The target is an anti-sigma factor antagonist from Actinomycetes.

Target sequence: MPEPATLASVRVEEPEDGVVVLHVSGELDTTSADELARPLKAHLGGGARSVVVDLGGVRFLGSAGLESLVMGRKLAEEQGVELALVASSRSALRPLQATGLDSVFTIKPTVEEALARG

Starting minibinder sequence: MRRVLSEEDRRLFEGFRRNGRRRWEKMSEEDARRFLEAYEKFVREGEAALSPSELEFFRRILQ

This is the structural model for those sequences.
Amino acid sequence: MPEPATLASVRVEEPEDGVVVLHVSGELDTTSADELARPLKAHLGGGARSVVVDLGGVRFLGSAGLESLVMGRKLAEEQGVELALVASSRSALRPLQATGLDSVFTIKPTVEEALARG
Amino acid sequence: MRRVLSEEDRRLFEGFRRNGRRRWEKMSEEDARRFLEAYEKFVREGEAALSPSELEFFRRILQ
Repeated sequence: MPEPATLASVRVEEPEDGVVVLHVSGELDTTSADELARPLKAHLGGGARSVVVDLGGVRFLGSAGLESLVMGRKLAEEQGVELALVASSRSALRPLQATGLDSVFTIKPTVEEALARG
Repeated sequence: MRRVLSEEDRRLFEGFRRNGRRRWEKMSEEDARRFLEAYEKFVREGEAALSPSELEFFRRILQ
């Protein structure tokens, strides 16, 4: 039987050496959050110097998705990797703001700004 | 869609957000999971969706 349908997908982009952008699309809930958690852990632990999580395509950011980001932040600190989020839609920003995670993460409105050095 | 948060709820979240970085940095993985699960229930359905112990935990973290 085919694997269960997932509500989310992640596309990996490496715009330059040591920099990874994870473009997340869809809905992040308990059934789909691993689609973000797995590549996030892999790249944060795999020698990247900077990881950007692009939430621009996210239509729903539930507690499981938020948990993946929190665990990612802890790993990024442990590994000395820069971690930034791209969020501009209500679907991503509202949960981050309501939980106070907007004060914890570097959040940029676009991937271009997240990749800018200053 | 999400229900509209009351003014009291907004004030409670405002206090947490003011000190959010420190609180998140000290929160264990288990507590973070519990808080986020309670948060989702609270936002979706209000405090009635939380058991008494979930509500006590949630409010303690928010303080």

All structures and binding effects here are computed predictions that would need testing at the bench.

### Trial 1: F16Y, E37F, E40S

Predicted binding strength for the F16Y/E37F/E40S variant was lower than for the parent (the best design so far, here the starting one). Binder E40 had hydrogen-bonded to target S63, including its backbone, while F16 only grazed the target and E37 made no steady contact. The variant could not be placed reliably. Serine may be too short to reach S63, though the mutations were not separated.

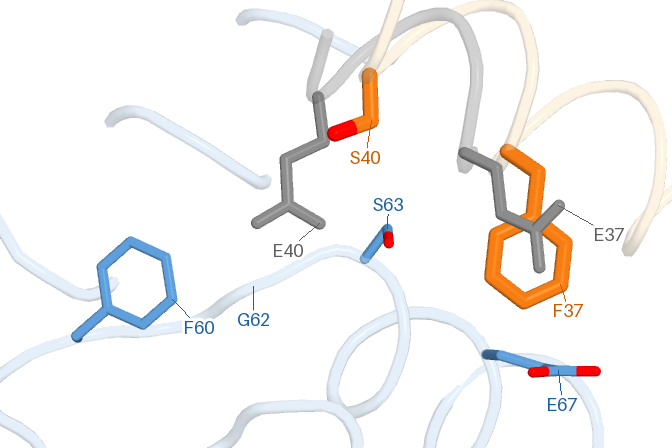
E40S and E37F near target F60, G62, S63 and E67, with old side chains gray, new ones orange and target residues blue. Here and below, any dashes link polar atoms that lie close in one sampled model; only those that persist from model to model count as bonds in the text.

### Trial 2: W24N

The predicted effect of W24N on affinity was detrimental. On the binder's first helix, W24 had rested against target V70, L101 and V104 and hydrogen-bonded to the T99 backbone. No dependable binding mode emerged with asparagine, which is probably too small and polar to cover that hydrophobic patch.

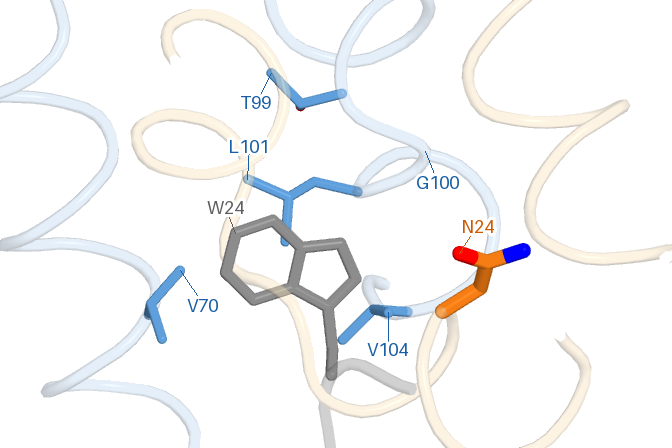
W24N laid onto the parent's pose, with target V70, T99, L101 and V104.

### Trial 3: Y39I

The Y39I variant was predicted to bind more strongly than the parent, and replaced it. On the second helix, tyrosine had contacted target A98 and T99, while isoleucine touched just T99. Binder W24 and L36 now also packed against T99, although R21 lost its backbone hydrogen bond to target S103. The smaller side chain may have let its neighbors settle closer.

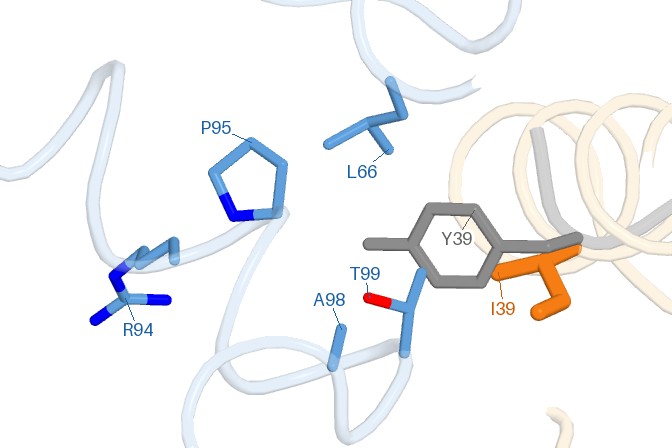
Y39I beside target L66, P95, A98 and T99.

### Trial 4: M27Q, L36K

Under M27Q and L36K, the modelled interface became much weaker. The backbone of binder loop residue M27 had hydrogen-bonded to target K74, and L36 had nestled among target S63, L66, E67 and T99. The variant's placement was uncertain. Burying a charged lysine is a plausible cause, but M27Q may have contributed.

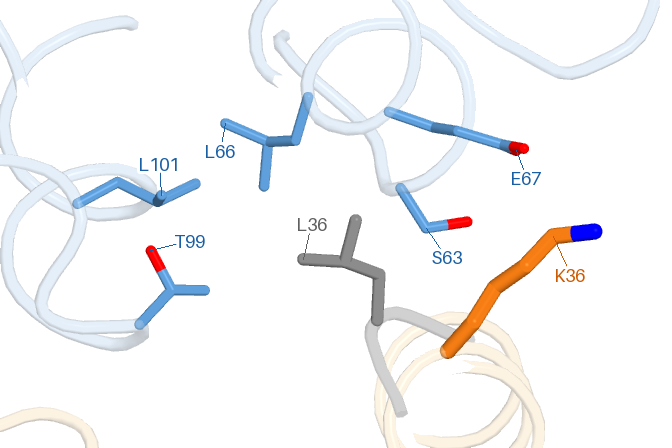
L36K laid onto the parent's pose, among target S63, L66, E67 and T99.

### Trial 5: R17Q, R21Y, R33H

Computed binding strength with R17Q, R21Y and R33H was far below the parent's. Binder R17 had touched target G100, R33 had lain against target E67, and R21 had sat near the like-charged target R73. Any relief of that repulsion apparently did not compensate for replacing the arginines together. With no trustworthy pose, the loss could not be traced further.

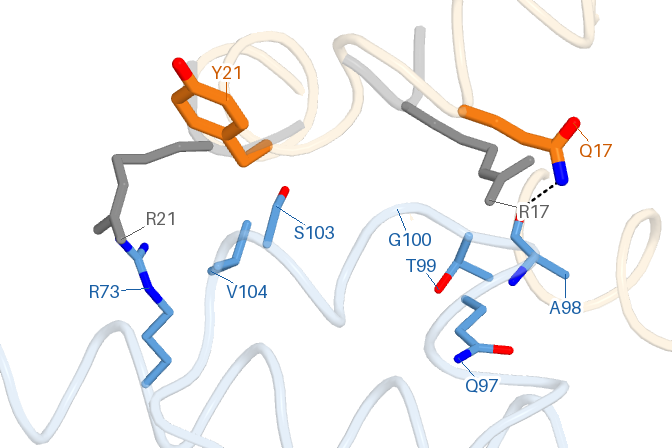
R17Q and R21Y near target R73, Q97, G100 and S103.

### Trial 6: M27A, L36F, E40Y

The expected effect of M27A, L36F and E40Y on affinity was strongly detrimental. The original residues had supplied the backbone bond to target K74, the packing around L66 and the hydrogen bonds to S63, respectively. No convincing complex formed in the prediction. Aromatic rings a turn apart may have crowded this face of the second helix.

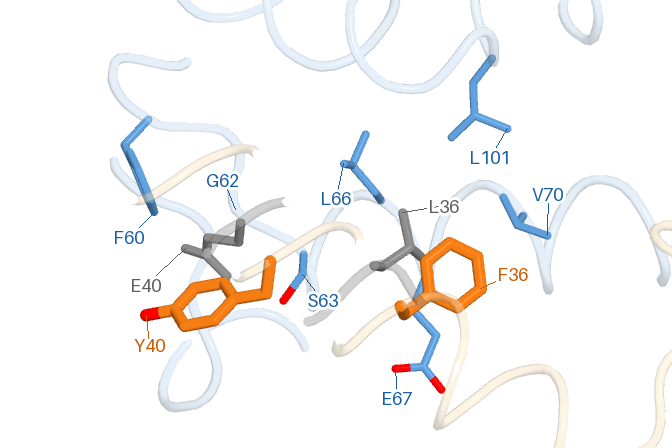
L36F and E40Y near target F60, S63, L66 and E67.

### Trial 7: R23V, V43L

The R23V/V43L variant was predicted to bind far more strongly, and became the parent. Binder V43 had made no steady contact, but leucine, a carbon longer, reached target R94, P95 and A98. Position 23 stayed off the interface. Binder R17 shifted from target G100 to Q97, while F35 and E40 gained packing against target T99 and F60, respectively. The added nonpolar reach at 43 looked the likelier explanation.

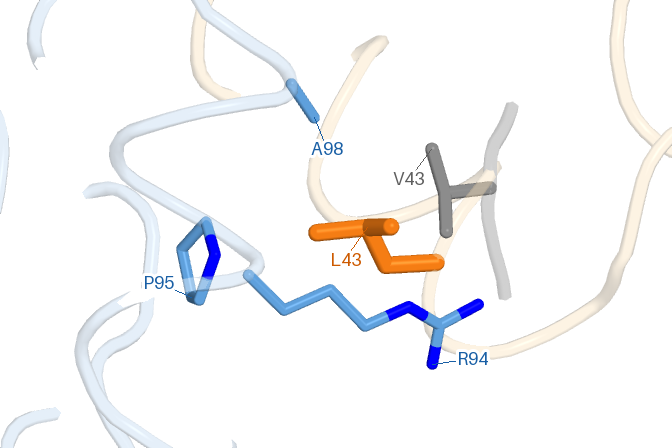
V43L beside target R94, P95 and A98.

### Trial 8: L43V

Under L43V, the predicted interface became much weaker. Valine only brushed target A98, giving up R94 and P95, and binder R17 lost its contact with target Q97 and a salt bridge to D102. Because V23 remained, this reversal isolated the value of leucine at 43.

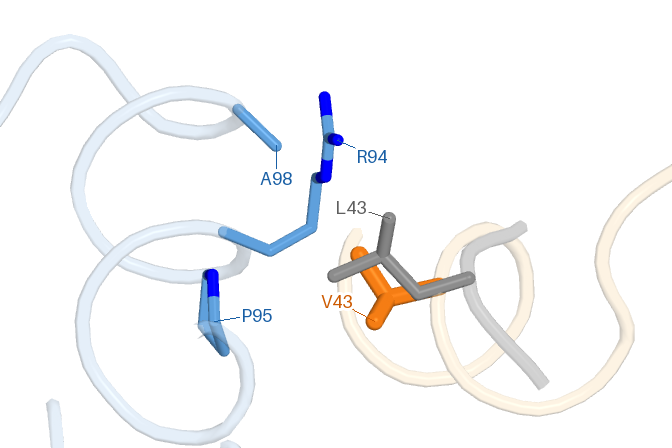
L43V beside target R94, P95 and A98.

### Trial 9: N19D

Predicted binding strength for N19D was about level with the parent, which was retained. Neither side chain at this first-helix position steadily touched the target. The salt bridge from binder R17 to target D102 disappeared, suggesting that it mattered little.

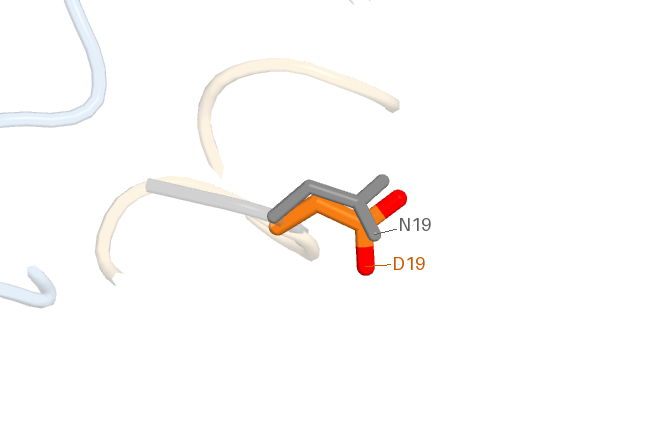
N19D, with no target residue close enough to draw.

### Trial 10: F35Y, E40Y

The computed effect of F35Y and E40Y on affinity was severely detrimental. Binder F35 had leaned on target T99, while E40 had lain against target F60, G62 and S63, hydrogen-bonding to the last. The variant had no reliable placement. Losing the glutamate's bonds or burying a new hydroxyl at 35 could each have been costly.

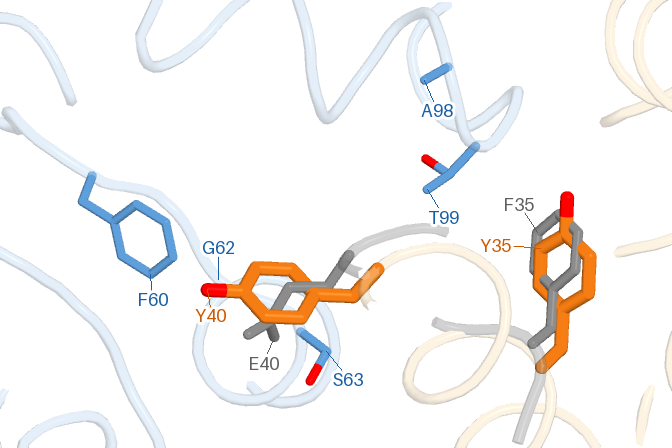
E40Y and F35Y near target F60, G62, S63 and T99.

### Trial 11: R10I, L36F, I39Y

The R10I/L36F/I39Y variant was predicted to bind far less strongly than the parent. Position 10 remained off the interface. Phenylalanine at 36 traded target T99 for V70, and tyrosine at 39 kept target T99 but lost A98. Binder E29 gained contact with target K74, but E40 lost target F60 and its bond to the S63 backbone. The bulkier rings may have nudged the second helix out of position.

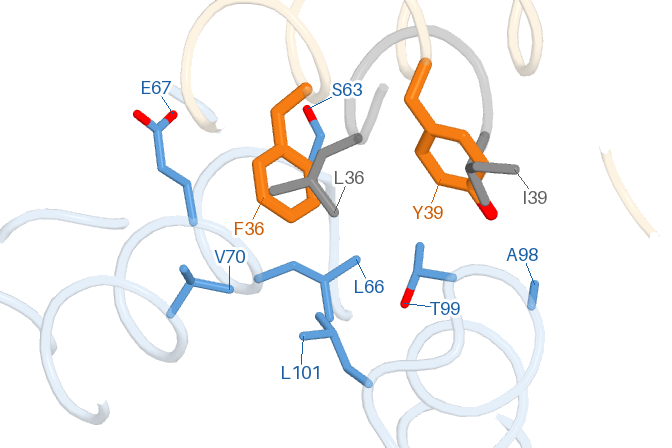
L36F and I39Y among target S63, L66, V70, A98 and T99.

### Trial 12: W24F

Under W24F, the modelled interface became much weaker, with no dependable pose. Phenylalanine is aromatic, but it offers less surface for target V70, L101 and V104 and lacks the indole NH that can bond to the T99 backbone. Taken with W24N, this suggested that the site needs tryptophan's combination of size and hydrogen bonding.

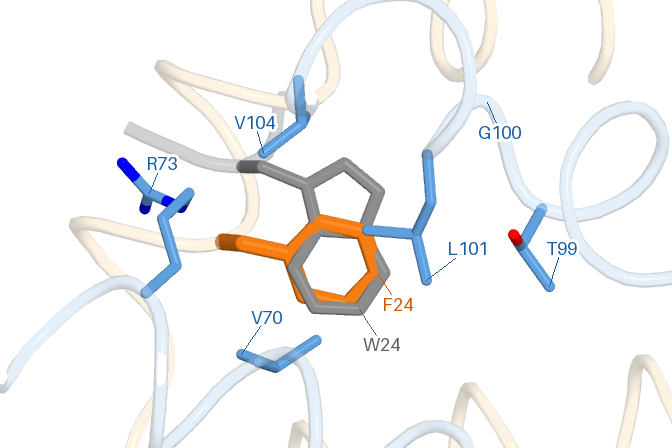
W24F beside target V70, T99, L101 and V104.

### Trial 13: N19D, F58L, L62Y

Predicted binding strength with N19D, F58L and L62Y was higher than for the parent, and all three were carried forward. None of these positions steadily touched the target before or after. Binder R21 regained its backbone bond to target S103, while R17 lost its salt bridge to target D102. N19D alone had been neutral, hinting at the third-helix mutations, but the contacts did not clearly explain the gain.

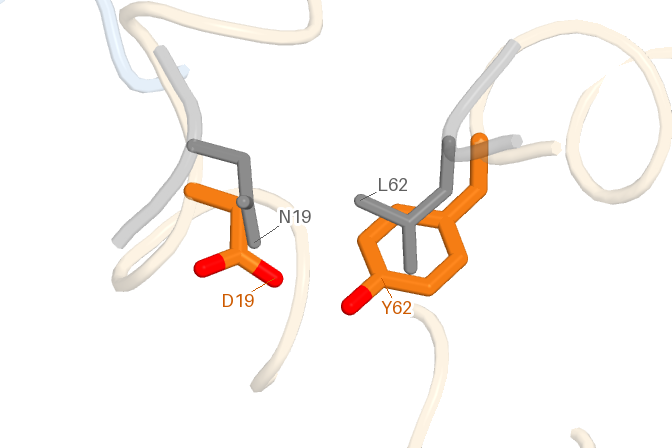
N19D and L62Y, with no target residue close enough to draw.

### Trial 14: R21S, L36S, E40S

The expected effect of R21S, L36S and E40S on affinity was heavily detrimental. Binder R21 and E40 had hydrogen-bonded to target S103 and S63, respectively, and L36 had spanned target S63, L66, E67 and T99. The variant's position was unresolved. Short serines probably left gaps along the second helix, though no single mutation could be blamed.

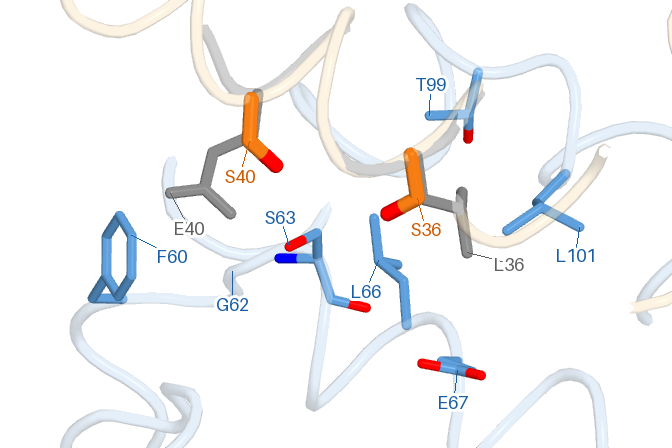
L36S and E40S laid onto the parent's pose, near target S63, L66, E67 and T99.

### Trial 15: F35Y, I39Y

The F35Y/I39Y variant was computed to bind much less strongly than the parent. Both positions kept their partners, target T99 for 35 and target A98 and T99 for 39. However, binder L36 lost target S63 and T99, and E40 lost its bond to the S63 backbone, even as R21 gained packing on target S103 and V104. As in trial 11, extra bulk near T99 may have disturbed neighboring contacts.

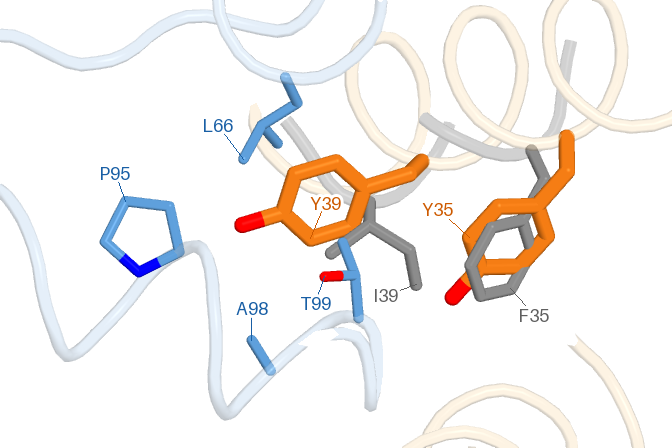
I39Y and F35Y near target L66, P95, A98 and T99.

### Trial 16: F16Y, G20I, L43Y

Under F16Y, G20I and L43Y, the predicted interface became far weaker. Binder F16 and G20 had skimmed the surface around target G100, while L43 had fitted against target R94, P95 and A98. No credible pose emerged. Isoleucine may not fit where glycine sat, or tyrosine may be too large at 43.

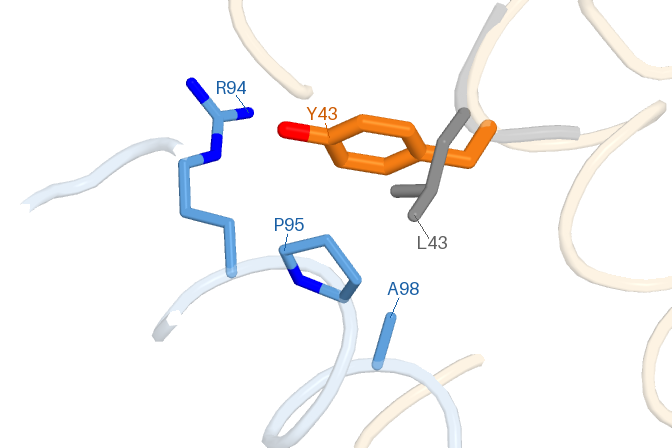
L43Y beside target R94, P95 and A98.

### Trial 17: R21G, W24T

Modelled binding strength for R21G/W24T was far lower than for the parent. Binder R21 had bonded through its backbone to target S103, and W24 had covered target V70, L101 and V104. The variant could not be positioned with confidence. Losing tryptophan again probably hurt, and glycine may also have loosened the first helix.

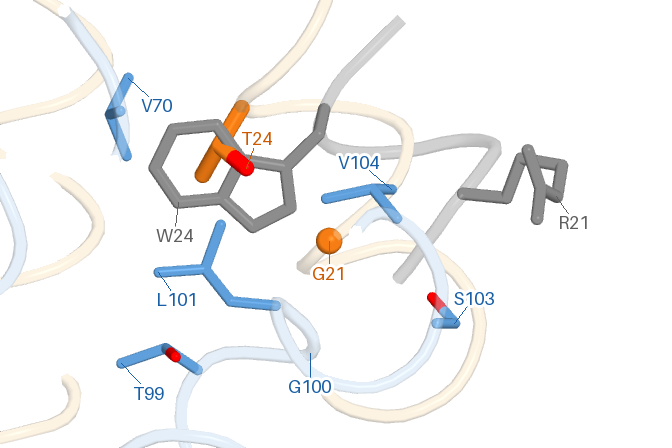
W24T and R21G laid onto the parent's pose, near target V70, L101, S103 and V104.

### Trial 18: R17S, E37H, E40Y

The predicted effect of R17S, E37H and E40Y on affinity was strongly detrimental. Serine at 17 replaced packing on target Q97 with a hydrogen bond to its backbone, and position 37 lost a glancing contact with target S63. Tyrosine at 40 bonded to the target L61 backbone and touched L61, G62, S63, L66 and P95, but lacked glutamate's hydrogen bonds to S63. Binder L36 also lost target S63, and L43 lost target R94. The ring's broader contact apparently did not offset these losses.

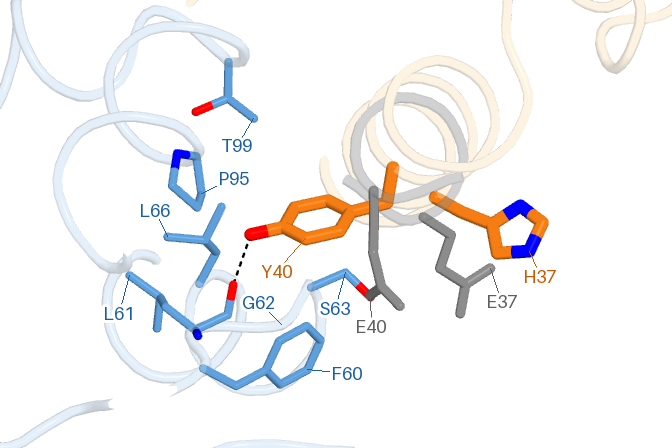
E40Y and E37H near target L61, G62, S63, L66 and P95.

### The final design

The best design came from trial 13 and carried N19D, R23V, Y39I, V43L, F58L and L62Y. It was predicted to bind far more strongly than the start, with a confidently modelled interface.

Final sequence: MRRVLSEEDRRLFEGFRRDGRRVWEKMSEEDARRFLEAIEKFLREGEAALSPSELEFLRRIYQ

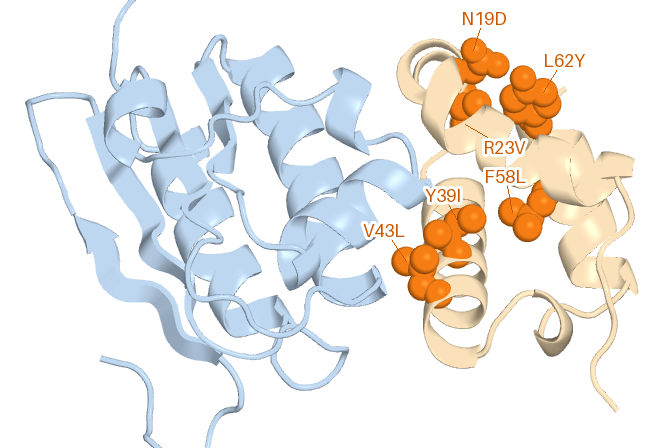
The final complex, with the target pale blue, the binder pale orange and side chains that differ from the start as orange spheres.

The predictions favored tryptophan at binder position 24, covering target V70, L101 and V104 while bonding to the T99 backbone, and leucine at 43, long enough to reach target R94, P95 and A98. At 39, against target A98 and T99, they preferred isoleucine to tyrosine. Single mutations supported each of these choices.

They also favored keeping leucine at 36 near target L66, glutamate at 40 for hydrogen bonds to target S63, and phenylalanine at 35 against target T99, although that evidence came only from combined mutations. The changes to avoid were shrinking binder W24 or L43 and, less certainly, putting polar residues at 36, serine at 40, or aromatic rings at 36, 40 or 43.